The starting design was a nanobody set against a Velvet domain-containing protein from Ascoidea rubescens.

Target sequence: MNSIKLNNAPFSYNFKIERQSICGRQSSHSTKRNLKGYNLVTLSTNNYHKDVKFLVCVYLLNEHGEHDELYQQYLDGQKLIKFFNSYPFTLNFNFSNLGIRKTGRWKLGYTLVVISPRDTENALIHITSNVIEVFSSKSYQYYL

Starting nanobody: EVQLVESGGGLVQAGGSLRLSCVASGIDVSIDFMAWYRQPPGNERDWVATIFFYFLVPADSVKGRFTVSRDNAKNTLYLQMNSLEPEDTATYYCWDFTKNIWGQGTLVTVSS

Predicted starting complex, target first:
Amino acid sequence: MNSIKLNNAPFSYNFKIERQSICGRQSSHSTKRNLKGYNLVTLSTNNYHKDVKFLVCVYLLNEHGEHDELYQQYLDGQKLIKFFNSYPFTLNFNFSNLGIRKTGRWKLGYTLVVISPRDTENALIHITSNVIEVFSSKSYQYYL
Amino acid sequence: EVQLVESGGGLVQAGGSLRLSCVASGIDVSIDFMAWYRQPPGNERDWVATIFFYFLVPADSVKGRFTVSRDNAKNTLYLQMNSLEPEDTATYYCWDFTKNIWGQGTLVTVSS
Repeated sequence: MNSIKLNNAPFSYNFKIERQSICGRQSSHSTKRNLKGYNLVTLSTNNYHKDVKFLVCVYLLNEHGEHDELYQQYLDGQKLIKFFNSYPFTLNFNFSNLGIRKTGRWKLGYTLVVISPRDTENALIHITSNVIEVFSSKSYQYYL
Repeated sequence: EVQLVESGGGLVQAGGSLRLSCVASGIDVSIDFMAWYRQPPGNERDWVATIFFYFLVPADSVKGRFTVSRDNAKNTLYLQMNSLEPEDTATYYCWDFTKNIWGQGTLVTVSS
């Protein structure tokens, strides 16, 4: 009689950028200017437990992928998406209305946080976009 | 050595407030993804809130009553608990997502 081998494979989280902006016009407090295009990340996972929560955040990095506390004030828009109560096979995290209030070359950092009552299922996954170039309003008229 | 040490628990009357501290060593509180969890007596651990950078994501059960903050100079994470209810009675733990470590916990008892 063959024994039944239980699946001991760890939970997997395939977290990736499907679409990203490559440029934009500098945003301001008085005039919101979204980055060109849209920013979509996706999660595919084999963890279907109903009490597991998925949190995805986006934050600003310099062109070298480095975080600084001061950058947080430059990123506008929806920066946090939560899936606390659903189990589709692929989760879409569409970060709409993102704008950057500082000119220069930037990257977006995304972090998936997996939150579970069972700590063996907790996870943290970081991914980083390619460079996004943000122009002043004057410079932008010559871009494209 | 990586270590998290919680403190500030105690006995408090319903409607009262407490501030818990989580002092960290071997990690950088300013950039790490950290959380507060709690374990009510006889129950499983339950997520309370997650903090990273300036983002705070509370569980629905504590939204509006609990806030998380930090003091980067002291490498310390705080949980401010207001409008406490008997159902908030638990051992409170801080947790670091990067190092996958817990503190030893601090007990909060809310009397009716």

Numbering is sequential along each chain, not by an antibody scheme. All structures and changes in binding described here were computed, not measured.

The nanobody lay across the target's strands and neighbouring loops. In CDR2, Phe52, Phe53, Tyr54 and Phe55 met target Cys57, Tyr59, Gln72 and Lys79, respectively. Phe33 of CDR1 and Phe97 of CDR3 shared a hydrophobic patch around target Val113 and Leu124. From the framework, Trp47 covered target Lys53, Phe84 and Ile115, while Tyr37 and Trp102 hydrogen-bonded to target Asn122 and Asp119, respectively.

## Step 1: Position 56

Isoleucine in place of Leu56 in CDR2 was predicted to leave the complex about as stable, and was not kept. Neither isomer made steady contact with the target.

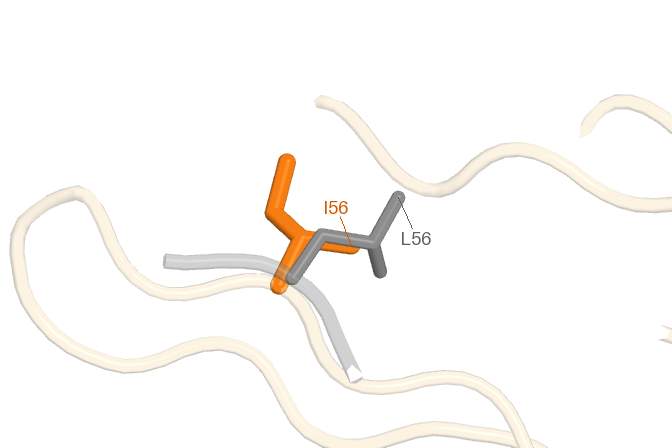
Isoleucine (orange) in place of Leu56 (gray), with no target residue (otherwise blue) close enough to draw. The close-ups each come from a single predicted structure, whose polar contacts are dashed; the text goes by what most predictions agree on, which may be fewer bonds.

## Step 2: Positions 53, 97 and 98

Methionine in place of Phe53, leucine in place of Phe97 and serine in place of Thr98 made little predicted difference and were dropped. Met53 preserved the contacts with target Tyr59 and His67, while Leu97 and Ser98 only grazed the target. Framework hydrogen bonds were lost, perhaps offset by a new salt bridge from binder Arg70 to target Glu69.

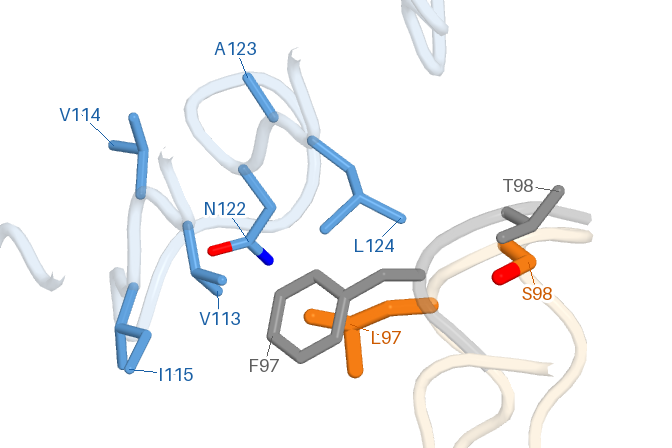
Leucine and serine in place of Phe97 and Thr98, near target Val113, Asn122 and Leu124.

## Step 3: Positions 52 and 97

Leucine in place of both Phe52 and Phe97 was predicted to destabilize the complex, so the starting design stood. Leu52 still reached target Cys57 and added Val113, but Leu97 lost target Val113 and Asn122. The hydrogen bonds from binder Tyr37 and Trp102 disappeared again, this time without a new salt bridge.

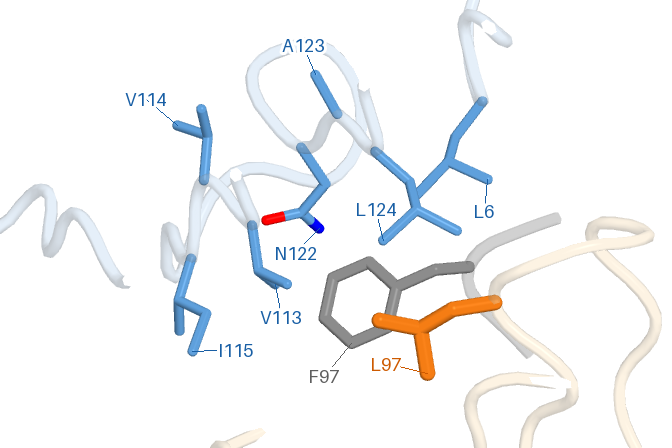
Leucine in place of Phe97, near target Val113, Asn122 and Leu124.

## Step 4: Positions 34, 53 and 98

Leucine in place of Met34, arginine in place of Phe53 and aspartate in place of Thr98 were predicted to stabilize the complex, giving the best design so far. Arginine offers a long stem and a polar tip, and it lay against target Tyr59 and His67 while adding a hydrogen bond to the latter. Asp98 settled against target Leu124, which threonine had only brushed, and position 34 stayed out of contact. No single swap could be credited.

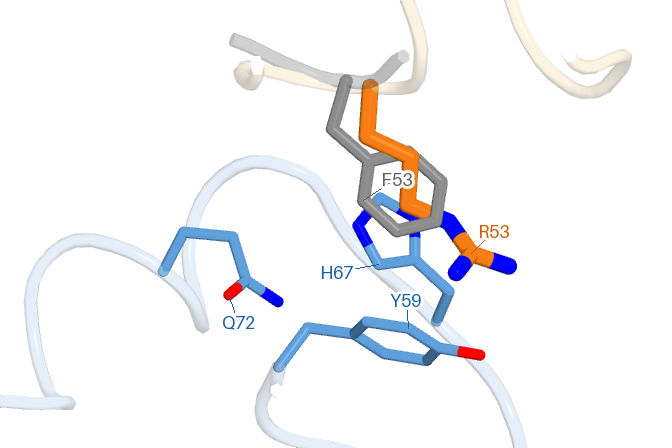
Arginine in place of Phe53, near target Tyr59, His67 and Gln72.

## Step 5: Position 32

Histidine in place of Asp32 in CDR1 was predicted to destabilize the complex and was discarded. Neither residue steadily touched the target. Binder Trp95 lost contact with target Asp119, but the link to the swap was unclear.

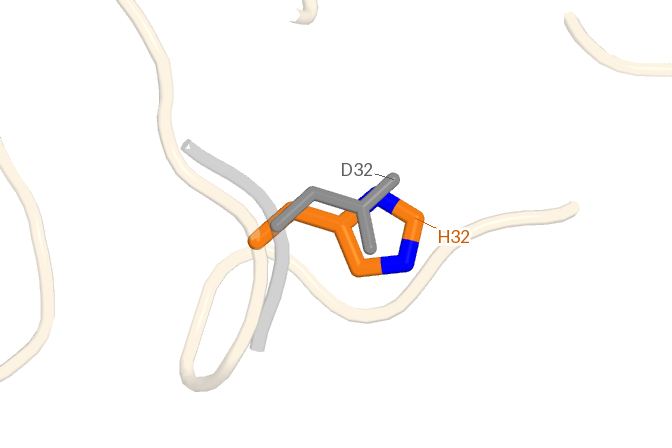
Histidine in place of Asp32, with no target residue close enough to draw.

## Step 6: Positions 28 and 31

With asparagine in place of Asp28 and aspartate in place of Ile31, predicted stability hardly moved, and neither CDR1 swap was retained. Position 28 stayed clear of the target. Asp31 came just within reach of target His67, while CDR2 lost contacts with target Cys57 and Tyr59.

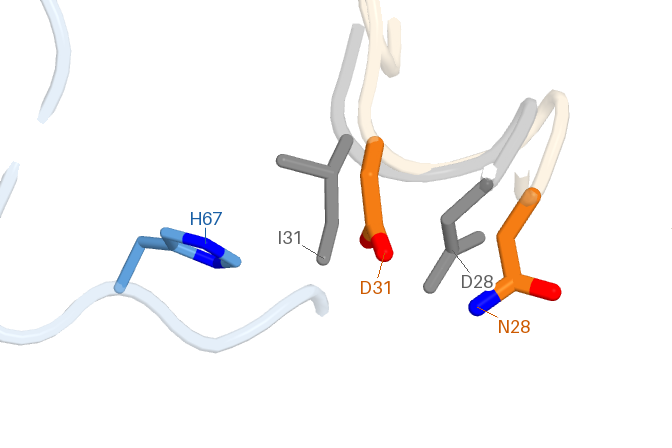
Aspartate and asparagine in place of Ile31 and Asp28, with target His67.

## Step 7: Position 33

Threonine in place of Phe33 was predicted to stabilize the complex and was carried forward. The smaller side chain held on to target Val113 and Leu124 but released Thr111 and His126. Binder Phe52 gained target Leu55, Leu80 and Thr111, suggesting that removing one ring let its neighbour settle more fully.

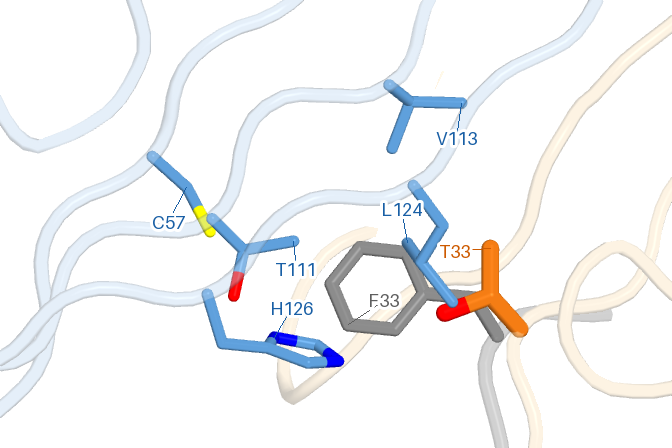
Threonine in place of Phe33, near target Thr111, Val113, Leu124 and His126.

## Step 8: Positions 31 and 100

Aspartate in place of Ile31 and arginine in place of Asn100 were predicted to stabilize the complex, and both joined the best design so far. Neither old residue had a steady partner. Now Asp31 hydrogen-bonded to target His67, and Arg100 reached from CDR3 to hydrogen-bond with the backbone of target Asp119 and Asn122. Arginine's donor groups suit backbone carbonyls, though its contribution was not isolated.

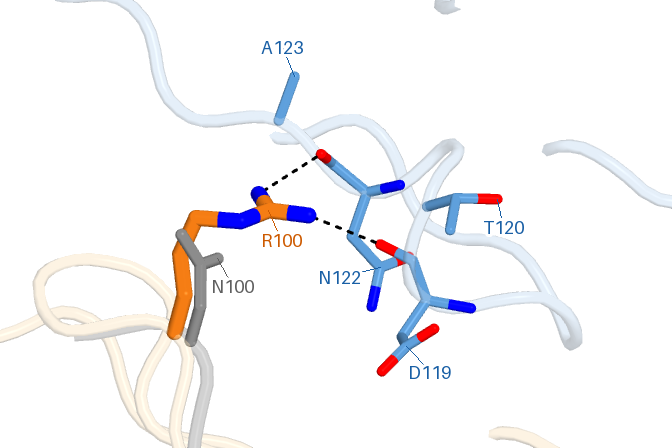
Arginine in place of Asn100, near target Asp119, Thr120 and Asn122.

## Step 9: Positions 32 and 33

Histidine in place of Asp32 and valine in place of Thr33 were predicted to be roughly neutral and were left behind. Position 32 remained out of contact, and valine covered the same patch as threonine. Binder Phe52 traded target Leu55, Leu80 and Val113 for Tyr59 and His126.

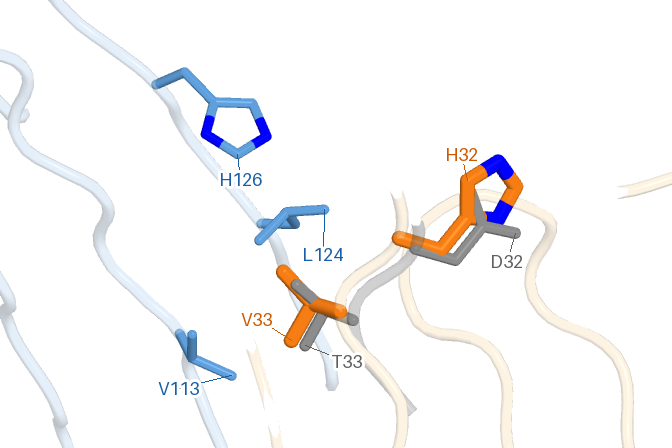
Valine and histidine in place of Thr33 and Asp32, with target Val113, Leu124 and His126.

## Step 10: Position 32

Alone, histidine in place of Asp32 left predicted stability about level and was not adopted. It found no steady partner, and binder Arg53 slipped off target His67. The same swap had been unfavorable in step 5, so its effect seemed to depend on the surrounding sequence.

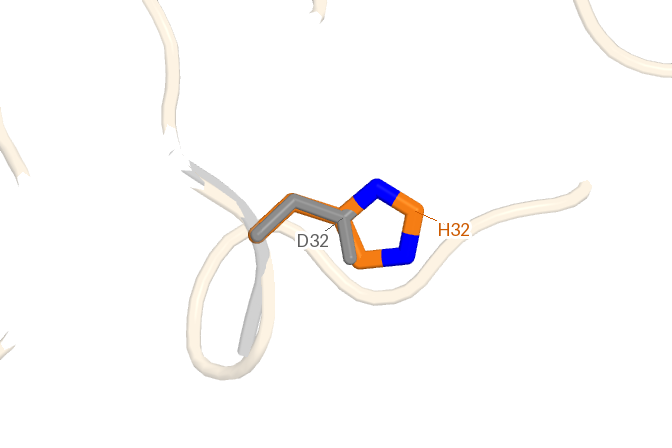
Histidine in place of Asp32, with no target residue in drawing range.

## Step 11: Position 33

Valine in place of Thr33 was predicted neither to stabilize nor to destabilize the complex appreciably, so threonine stayed. These similarly shaped residues both touched target Val113 and Leu124, suggesting that compact size mattered more than the hydroxyl.

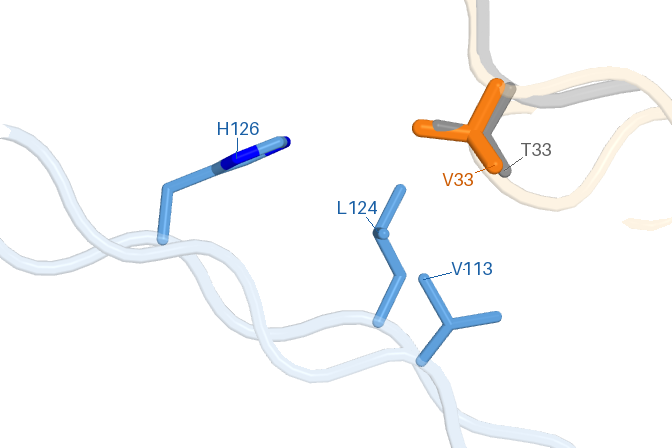
Valine in place of Thr33, near target Val113, Leu124 and His126.

## Step 12: Positions 32, 33 and 99

Histidine in place of Asp32, valine in place of Thr33 and aspartate in place of Lys99 brought no clear predicted change and were set aside. Valine again kept threonine's contacts. Positions 32 and 99 never steadily engaged the target, which may explain why even a charge reversal was tolerated.

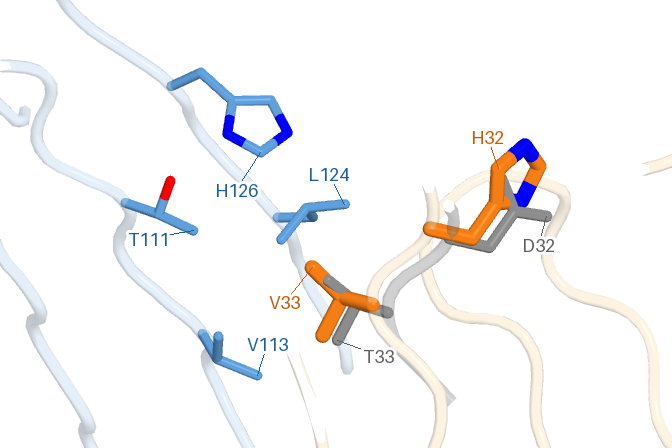
Valine and histidine in place of Thr33 and Asp32, with target Thr111, Val113 and Leu124.

## Step 13: Positions 33, 54 and 55

Phenylalanine in place of Thr33, valine in place of Tyr54 and leucine in place of Phe55 were predicted to destabilize the complex greatly, and were rejected. Tyr54 had rested against target Tyr59, Glu69 and Gln72 and hydrogen-bonded to His67, whereas valine merely skimmed Glu69. Leu55 kept target Cys57 but lost Lys79 and Leu80. Shrinking these CDR2 side chains probably compounded the cost of undoing step 7.

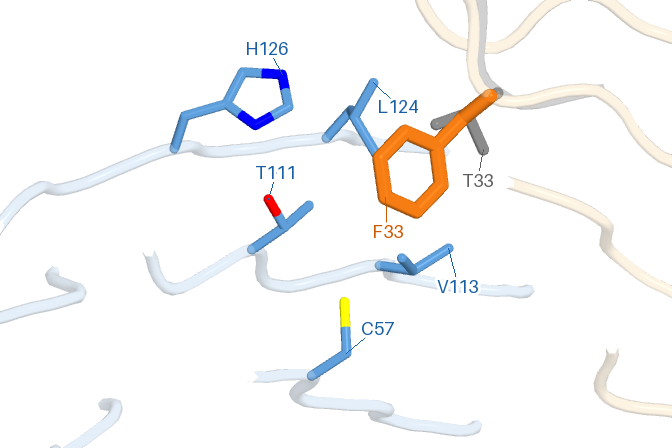
Phenylalanine in place of Thr33, near target Cys57, Thr111, Val113 and Leu124.

## Step 14: Positions 52, 53 and 54

Tryptophan in place of Phe52, lysine in place of Arg53 and histidine in place of Tyr54 were predicted to destabilize the complex, and none was kept. The bulkier Trp52 met target Tyr59 and His126 but left Leu55, Cys57, Leu80 and Val113. Lys53 retained only target His67, and His54 only target Gln72, both without hydrogen bonds. Related chemistry apparently did not preserve the fit.

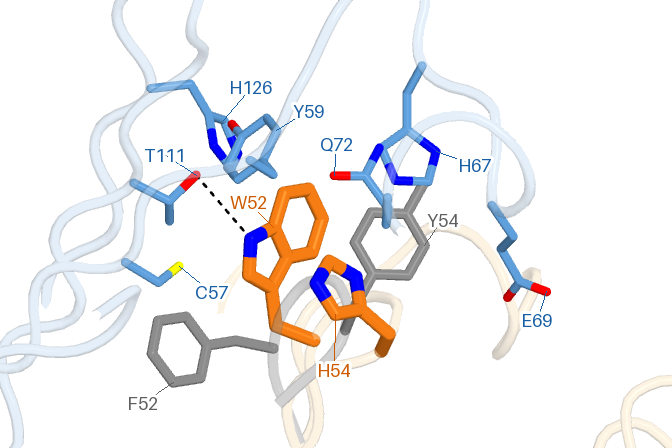
Tryptophan and histidine in place of Phe52 and Tyr54, near target Tyr59, Gln72 and His126.

## Step 15: Positions 31, 95 and 100

Serine in place of Asp31, isoleucine in place of Trp95 and leucine in place of Arg100 were predicted to destabilize the complex and went no further. None made steady contact. The hydrogen bonds gained in step 8 vanished, as did the broad ring that had lain against target Asp119 and Asn122.

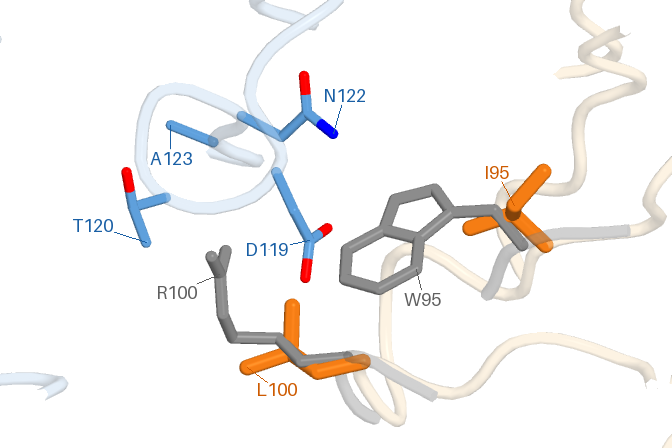
Leucine and isoleucine in place of Arg100 and Trp95, with target Asp119 and Asn122.

## Step 16: Positions 31, 97 and 100

Serine in place of Asp31, glutamate in place of Phe97 and leucine in place of Arg100 were predicted to destabilize the complex severely, and were discarded. The step 8 hydrogen bonds were lost again, along with those of binder Tyr37. Glu97 hydrogen-bonded to the backbone of target Ala123 but gave up Val113 and Asn122, and its charge probably suited the hydrophobic patch poorly.

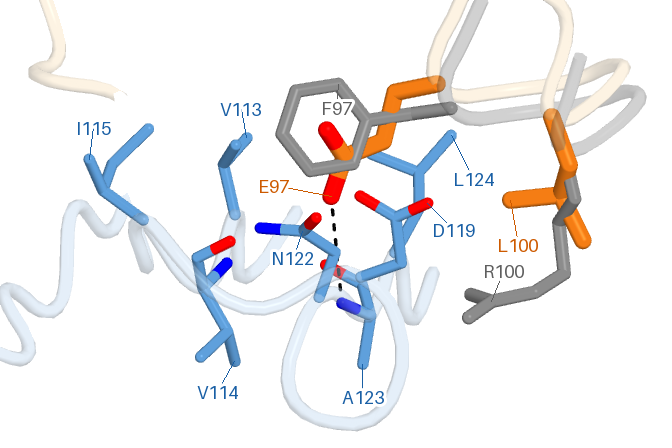
Glutamate and leucine in place of Phe97 and Arg100, with target Val113, Asn122 and Ala123.

## Step 17: Positions 30 and 33

Lysine in place of Ser30 and valine in place of Thr33 left the modelled complex about as stable, so the best design so far stood. Position 30 stayed off the target, and valine again matched threonine's contacts.

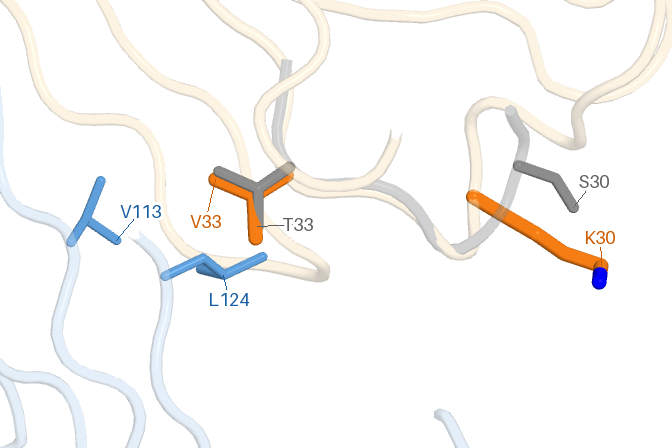
Valine and lysine in place of Thr33 and Ser30, with target Val113 and Leu124.

## Step 18: Position 30

By itself, lysine in place of Ser30 had little predicted effect and was not retained. Neither residue had a steady partner, and the loss of contact between binder Arg53 and target His67 carried no evident cost.

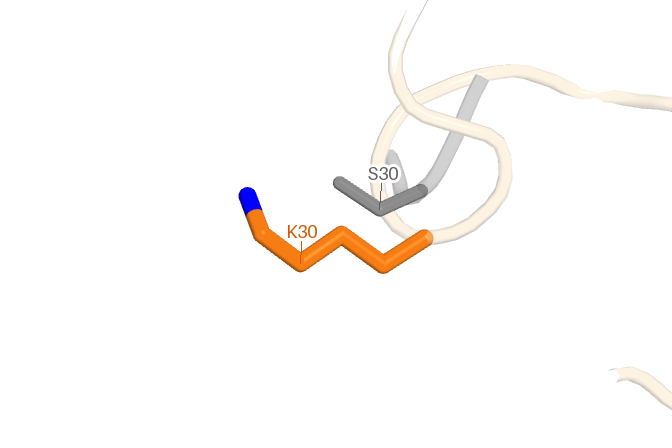
Lysine in place of Ser30, with no target residue near enough to show.

## The final design and what the predictions favor

The best design overall came from step 8 and was predicted to form a far more stable complex than the start, with a confidently modelled interface. Its new residues were Asp31, Thr33, Leu34, Arg53, Asp98 and Arg100.

Final nanobody: EVQLVESGGGLVQAGGSLRLSCVASGIDVSDDTLAWYRQPPGNERDWVATIFRYFLVPADSVKGRFTVSRDNAKNTLYLQMNSLEPEDTATYYCWDFDKRIWGQGTLVTVSS

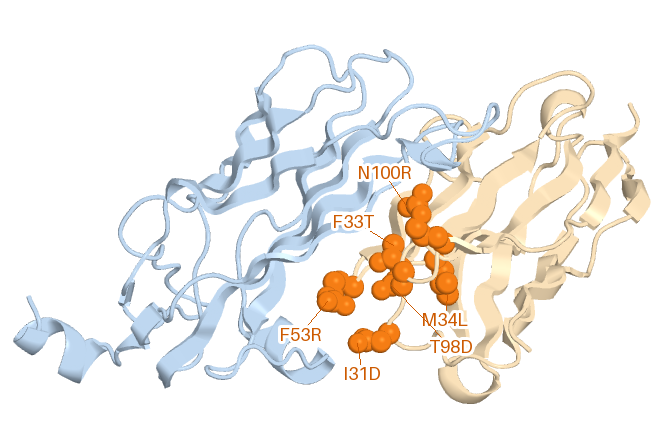
The whole final complex, with the target pale blue, the binder pale orange and the changed side chains as orange spheres.

The predictions favor an aromatic core with room to settle: Phe52 and Phe55 around target Cys57 and Leu80, Tyr54 beside target Tyr59 and His67, and Phe97 over target Val113 and Leu124. Binder position 33 is best kept compact, as threonine or valine. Trp47, Trp95 and Trp102 extend the binder's contact surface.

Around that core, they favor hydrogen-bonding side chains: Asp31 toward target His67, Arg53 toward target Tyr59 and His126, and Arg100 toward the backbone of target Asp119 and Asn122, although each arrived alongside other swaps. Swaps at binder positions 30, 32 and 56, away from the interface, offered no predicted gain. The changes to avoid, by these predictions, are a bulky ring at position 33 and combinations that shrink or reshape the core aromatics, put a charge at position 97, or strip away the surrounding hydrogen bonds.